# Mutating a minibinder against a Bacteroidota PIN domain-containing protein

The target is a PIN domain-containing protein from Bacteroidota.

Target sequence: MAKGYLIDTSAVIKYLNGTFPEKSLERLDRILDKESIVSFITEIELQVWNPPNAQDIEIYLQFIMGSTVLGIEESIIQETIRIRKNYNLKLPDALIAATAMVYKLTLVADNDKDFLRVPSLKYLNPKEV

Starting binder: DEDIELFKRKFHEKARERGRYLVANIKRVKGPERDYYFLLLIMRAPGVNPVAPGVWVPEDAGDLEEIAEELVEFLVELHEERVRRLEELRRQ

A model of the two together, with the target as the first chain:
Amino acid sequence: MAKGYLIDTSAVIKYLNGTFPEKSLERLDRILDKESIVSFITEIELQVWNPPNAQDIEIYLQFIMGSTVLGIEESIIQETIRIRKNYNLKLPDALIAATAMVYKLTLVADNDKDFLRVPSLKYLNPKEV
Amino acid sequence: DEDIELFKRKFHEKARERGRYLVANIKRVKGPERDYYFLLLIMRAPGVNPVAPGVWVPEDAGDLEEIAEELVEFLVELHEERVRRLEELRRQ
Repeated sequence: MAKGYLIDTSAVIKYLNGTFPEKSLERLDRILDKESIVSFITEIELQVWNPPNAQDIEIYLQFIMGSTVLGIEESIIQETIRIRKNYNLKLPDALIAATAMVYKLTLVADNDKDFLRVPSLKYLNPKEV
Repeated sequence: DEDIELFKRKFHEKARERGRYLVANIKRVKGPERDYYFLLLIMRAPGVNPVAPGVWVPEDAGDLEEIAEELVEFLVELHEERVRRLEELRRQ
């Protein structure tokens, strides 16, 4: 059984905006009820994005505050370099994938095109099951 | 942590009484003079975007059941206000 889940930025946004299918939202409910783990990349990206309802900014800040935020480490740097060289992911995605792999977490994201290309990455798209 | 599990159970019970599902992710955090519970509370309802207020509760703040009830009531009121606002926009 995986040790836990690392939630990608777009998955956090879609969950909080309710734009995933209901079954996907229910799966994320159970994950987040146990714990919320995100990368520092997600911490940054949630604060850069301007939601349609300005009051939703506070929701994102509170989500970050309630999350375990995983920072940069040498092992993550090295894994990011390997991923960038071999699979041509953009730097934020490569950092998030590397974080999941180093911490042996399942990455929860809605980006099959990029993340399915990374061998050994445990990956879950809430839309697919 | 038995206290965290009890607190989570009370949140889930109170939310169910209002017909709502509530994510209640609770952490104990050391503070300078006392410990705190940090509560990541996410309430969803059909057709309404989630509300996710973060709340700091001192470990010694009192009756955890009463606190859970008050916070659930607050979240339901926020959701109901948000539903009303969305319905107003839709009519324009």

All structures here, and all verdicts on whether binding rises, falls or holds, are computed rather than measured.

## Round 1: N25Y and R82T

The binder's Asn25, on strand 1, hydrogen-bonds to the backbone of target Leu32, and its Arg82, on helix 2, forms a salt bridge with target Asp56. Do tyrosine and threonine in their places help or harm binding?

Prediction: They harm it. No reliable pose emerges, and the start remains the current lead. A crowding ring or a lost charge could be responsible.

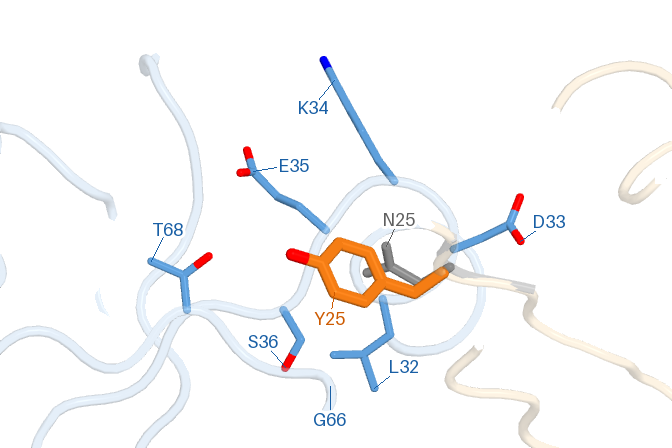
N25Y laid onto the starting pose near target Leu32, with the old side chain gray, the new one orange and target residues blue. Here and below, any dashes link polar atoms that lie close in one sampled model; the text goes by what most predictions agree on, which may be fewer bonds.

## Round 2: N25I, N49P and P50A

Binder Asn25 now becomes isoleucine. In a binder loop, Asn49, against target Asn17, becomes proline, and Pro50, against target Leu16, becomes alanine. Is binding stronger or weaker?

Prediction: Much stronger, and this becomes the current lead. Ile25 packs against target Leu32, Pro49 keeps the Asn17 contact, and Ala50 adds a backbone-to-backbone hydrogen bond with Leu16. Alanine has the backbone NH that proline lacks, and isoleucine suits a hydrophobic neighbor. Either may help, but their effects cannot be separated.

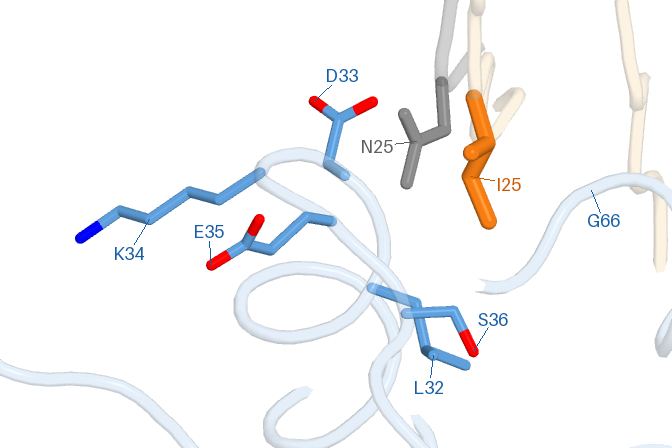
N25I beside target Leu32, Glu35 and Ser36.

## Round 3: Y21F, A24M and F38Y

On binder strand 1, Tyr21 touches target Asp29 and hydrogen-bonds to target Asp33, which also bonds to Ala24's backbone. Phe38, on strand 2, covers target Met65 and Gly66. Does the triple mutant outperform the current lead?

Prediction: No, they perform alike, so the lead stays. Phe21 trades its hydrogen bond for wider packing, Met24 keeps the backbone bond, and Tyr38 bonds to target Gln62. Gains and losses may cancel.

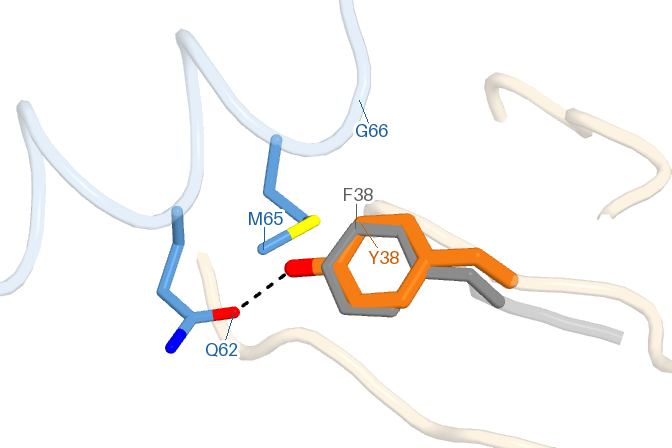
F38Y beside target Gln62, Met65 and Gly66.

## Round 4: L40F, P46Y and W56A

Binder Leu40, on strand 2, sits against target Gln62, Phe63 and Gly66. The binder's loop residue Pro46 meets target Glu22, and Trp56, on strand 3, meets target Met65. Do these mutations help or harm?

Prediction: They harm binding greatly and are dropped. Phe40 reaches target Leu16 and Ile59 but leaves Gly66, while Tyr46 and Ala56 make no lasting contact. Lost packing probably outweighs the ring's reach.

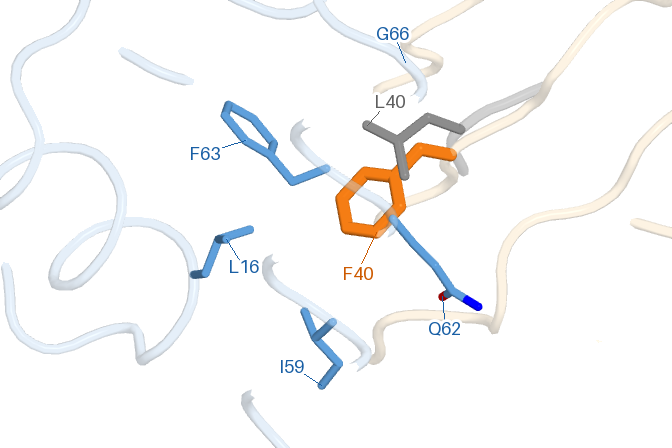
L40F among target Leu16, Ile59, Gln62 and Phe63.

## Round 5: Y21F and A50S

Binder Tyr21, hydrogen-bonded to target Asp33, loses its hydroxyl, while Ala50, bonded to and packed against target Leu16, gains one. Which word fits the binding, stronger or weaker?

Prediction: Weaker, so the lead stands. Phe21 only grazes target Asp29. Ser50 bonds to Leu16's backbone, but the packing and backbone pairing disappear. Either site could account for the decline.

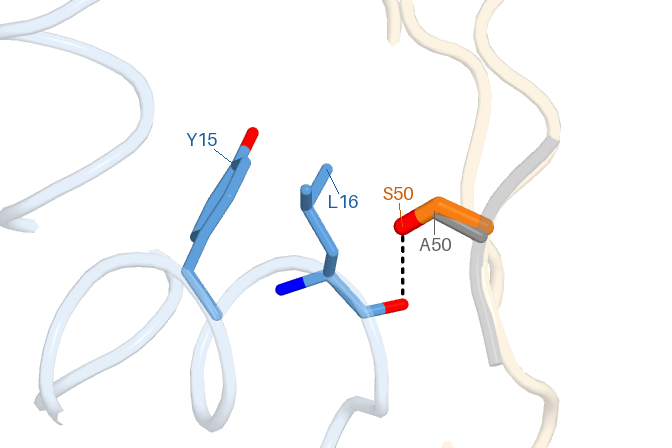
A50S beside target Tyr15 and Leu16.

## Round 6: Y21V

Binder Tyr21, in contact with target Asp29 and Asp33, shrinks to valine. Does this variant bind better than the current lead?

Prediction: Yes, and it takes over as lead. Val21 hardly reaches Asp29, and binder Trp56 leaves target Met65, so contacts do not explain the gain. Valine's preference for strands may contribute.

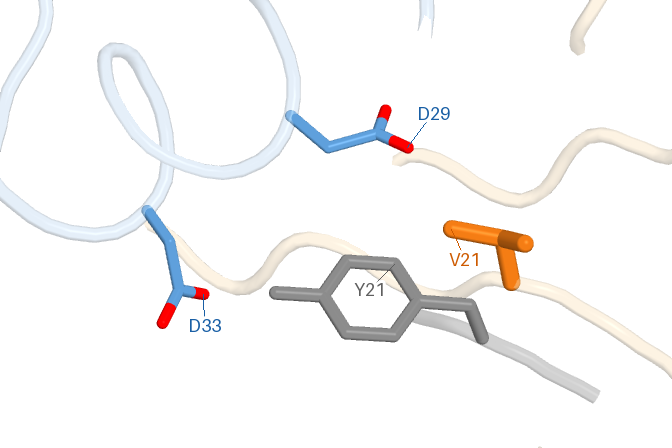
Y21V near target Asp29 and Asp33.

## Round 7: F38Y

Binder Phe38, lying over target Met65 and Gly66, becomes tyrosine, this time alone. Does that help or harm?

Prediction: Neither, really, and the lead keeps phenylalanine. Tyr38 preserves the packing and hydrogen-bonds to target Gln62. That bond may only repay the cost of taking both groups from water.

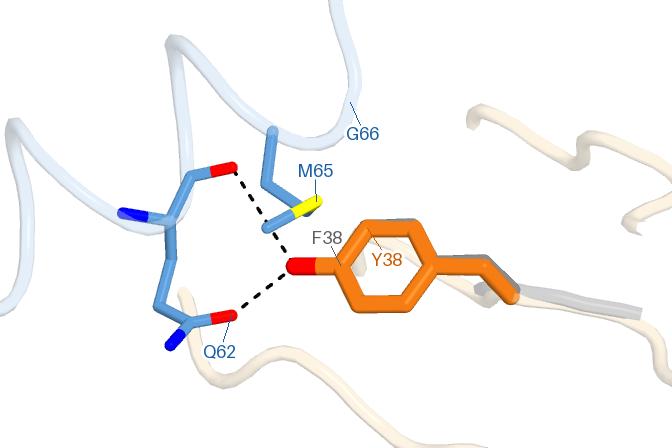
F38Y with target Gln62, Met65 and Gly66.

## Round 8: L40I

Binder Leu40, against target Gln62, Phe63 and Gly66, becomes its isomer isoleucine. Is binding stronger or weaker?

Prediction: Much weaker, so leucine stays. Ile40 loses Phe63, and binder Ala24 and Ile25 lose their hold on target Asp33 and Leu32. Branching closer to the backbone seems to change how the sheet sits, suggesting that shape matters as well as hydrophobicity.

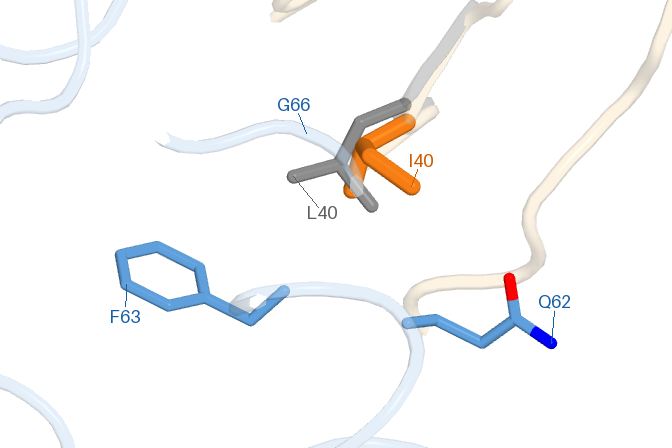
L40I facing target Gln62, Phe63 and Gly66.

## Round 9: P46Q

Binder Pro46, resting on target Glu22, becomes flexible, polar glutamine. Does the variant outperform the current lead?

Prediction: No, it falls far short and is set aside. Gln46 finds no stable partner, and packing shifts along binder strands 1 and 2. Proline's ring restricts the backbone and may hold this loop in a useful shape.

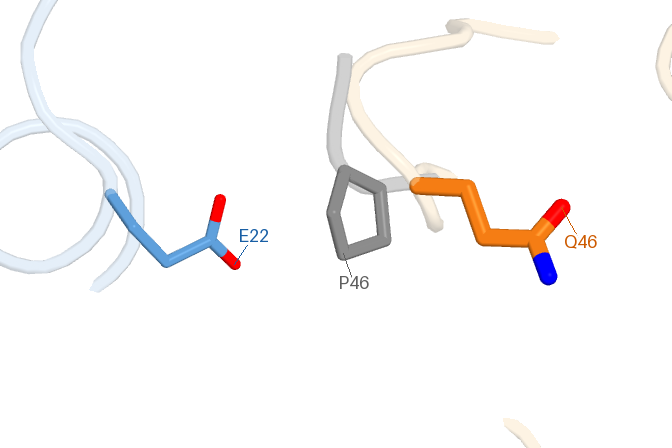
P46Q near target Glu22.

## Round 10: R44E

Arg44, on binder strand 2, forms salt bridges with target Glu22 and Asp29 and leans on target Tyr15 and Leu25. Does glutamate here help or harm?

Prediction: It harms binding severely, and arginine stays. The model cannot place the variant with confidence. A negative charge between acidic target residues probably turns attraction into repulsion.

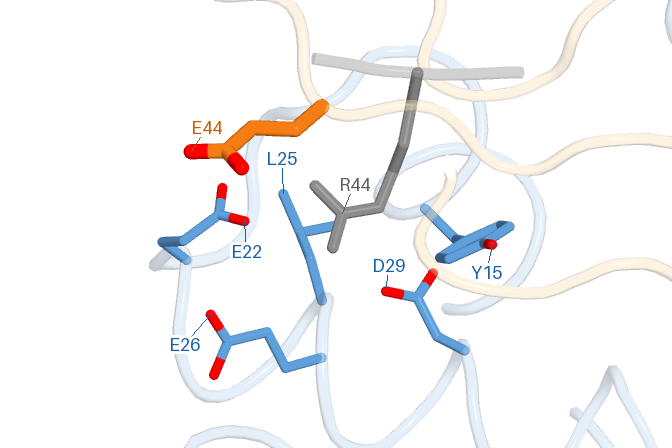
R44E laid onto the lead's pose near target Tyr15, Glu22, Leu25 and Asp29.

## Round 11: R44Y

The same binder arginine, bridging target Glu22 and Asp29, becomes neutral, aromatic tyrosine. Stronger binding, or weaker?

Prediction: Far weaker, again without a dependable pose, and the lead is unchanged. Avoiding repulsion is apparently not enough. The site likely needs arginine's positive charge, its flexible reach, or both.

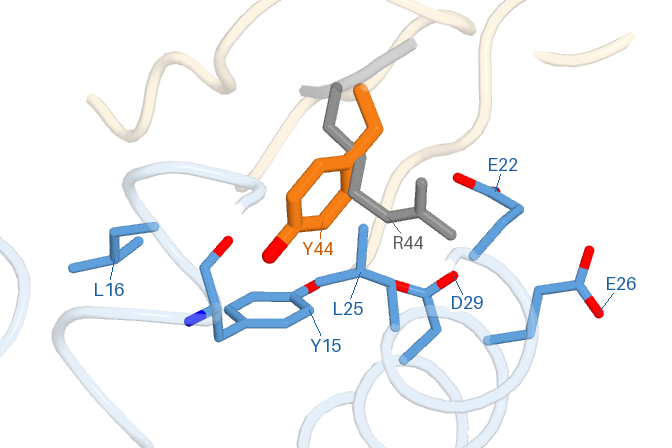
R44Y laid onto the lead's pose near target Tyr15, Glu22, Leu25 and Asp29.

## Round 12: V23T, F38D and A52V

Binder Val23, on strand 1, nestles against target Asp29, Leu32 and Asp33. Binder Phe38 covers target Met65 and Gly66, and loop residue Ala52 brushes target Ile59 and Gln62. Does mutating all three beat the current lead?

Prediction: No, the variant does far worse and is dropped. Thr23 loses Asp29, Asp38 and Val52 make no lasting contact, and binder Lys27 lets go of the target. Replacing a packed ring with a charge is a plausible cause, though not an isolated one.

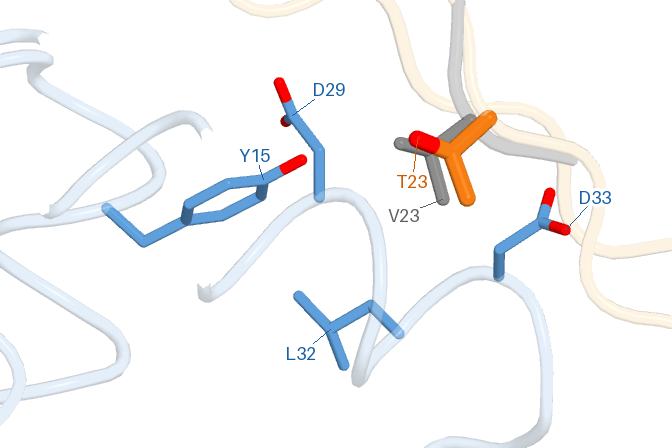
V23T beside target Asp29, Leu32 and Asp33.

## Round 13: A24V, F38V and L40G

Binder Ala24 bonds through its backbone to target Asp33, while Phe38 and Leu40 cover the target helix from Gln62 to Gly66. Does enlarging the first and shrinking the others help or harm?

Prediction: It harms binding badly, so the lead holds. Val24 keeps the backbone bond, but Val38 merely skims target Met65 and Gly40 has no steady contact. Stripping hydrophobic surface from strand 2 is the likely cost.

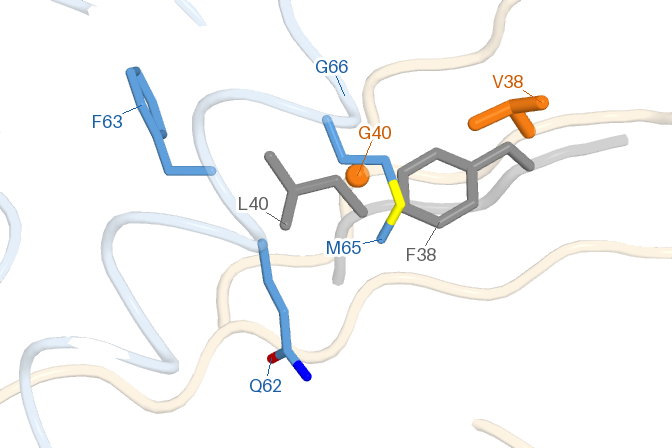
L40G and F38V opposite target Gln62, Phe63, Met65 and Gly66.

## Round 14: K8R, F38Q and A50K

Lys8, on binder helix 1, bonds to the backbone of target Asp33. Binder Phe38 lies on target Met65 and Gly66, and Ala50 on target Leu16. Do the mutations make binding stronger or weaker?

Prediction: Much weaker, and none is kept. With no trustworthy pose, the cause is uncertain, although glutamine and lysine bring polar groups to sites of nonpolar packing.

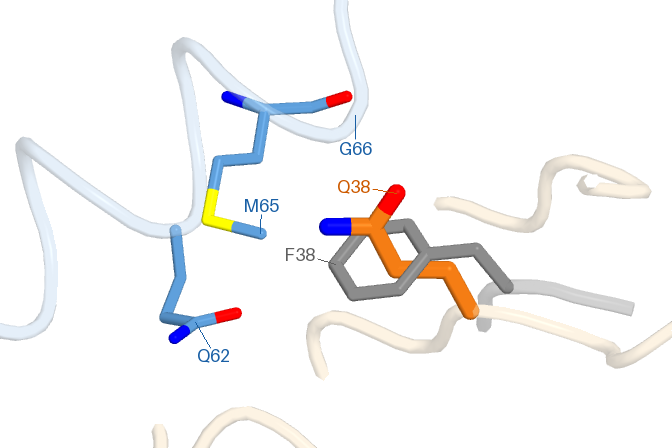
F38Q near target Gln62, Met65 and Gly66.

## Round 15: P46M

Binder Pro46, against target Glu22, now becomes hydrophobic methionine. Does this outperform the current lead?

Prediction: No, it underperforms by a wide margin and has no clear pose, so proline stays. Since glutamine also fares poorly, the loop probably depends on proline's rigidity.

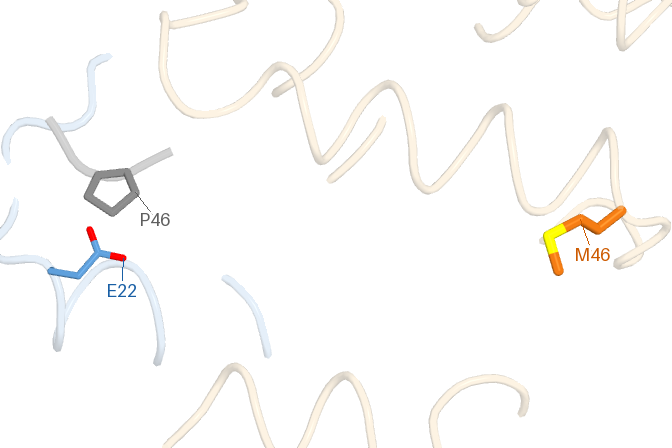
P46M laid onto the lead's pose near target Glu22.

## Round 16: V48G and G54N

Binder Val48, in the loop, has no steady target partner, and Gly54, on strand 3, bonds through its backbone to target Gln62. Does removing one side chain and adding another help or harm?

Prediction: It helps, giving a new lead. Asn54 keeps the backbone bond and adds hydrogen bonds to Gln62's backbone and side chain, while Gly48 lightly touches target Asn17, Gly18 and Leu25. Binder Lys8 regains a salt bridge with target Asp33, though Ala24 and Lys27 lose contacts. The added bonding, a closer-fitting loop or both may explain the gain.

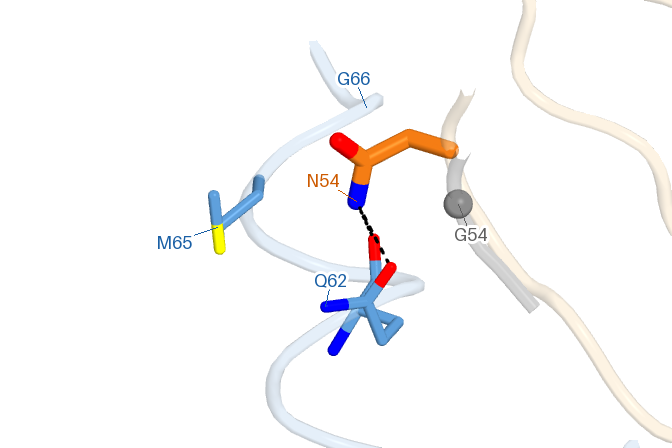
G54N beside target Gln62, Met65 and Gly66.

## Round 17: P53V

Binder Pro53, a loop residue just brushing target Gln62, becomes valine. Is binding stronger or weaker?

Prediction: Neither; it is about equal, and the lead stays. Val53 touches Gln62 just as lightly, and contacts elsewhere come and go. This side chain seems to contribute little.

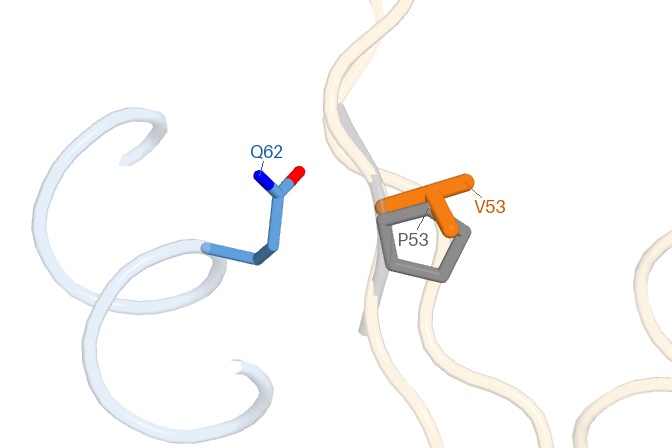
P53V near target Gln62.

## What this target wants from a binder

The best design comes from round 16. It carries Y21V, N25I, V48G, N49P, P50A and G54N, has a confidently modelled interface, and is predicted to bind far better than the start.

Final binder: DEDIELFKRKFHEKARERGRVLVAIIKRVKGPERDYYFLLLIMRAPGGPAVAPNVWVPEDAGDLEEIAEELVEFLVELHEERVRRLEELRRQ

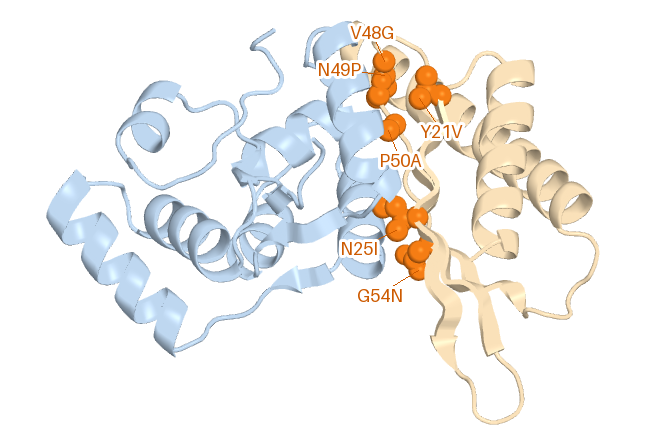
The final complex, with the target pale blue, the binder pale orange and side chains that differ from the start as orange spheres.

The predictions most clearly favor arginine at binder position 44, between target Glu22 and Asp29, leucine at 40, against target Phe63 and Gly66, and proline at loop position 46. At 38, phenylalanine and tyrosine serve about equally, and at 21 valine is preferred to tyrosine.

From grouped mutations, the predictions also favor isoleucine at 25 against target Leu32, together with Pro49 and Ala50 along target Asn17 and Leu16, and glycine at 48 paired with an asparagine at 54 that bonds to target Gln62. In the final model, binder Lys8, His12 and Val23 gather around target Asp33, and binder Arg82 pairs with target Asp56.

They argue against an acidic or aromatic residue at 44, isoleucine at 40 and replacing Pro46. Less certainly, because other mutations came along, they also disfavor giving up the ring at 38 for a small or polar side chain.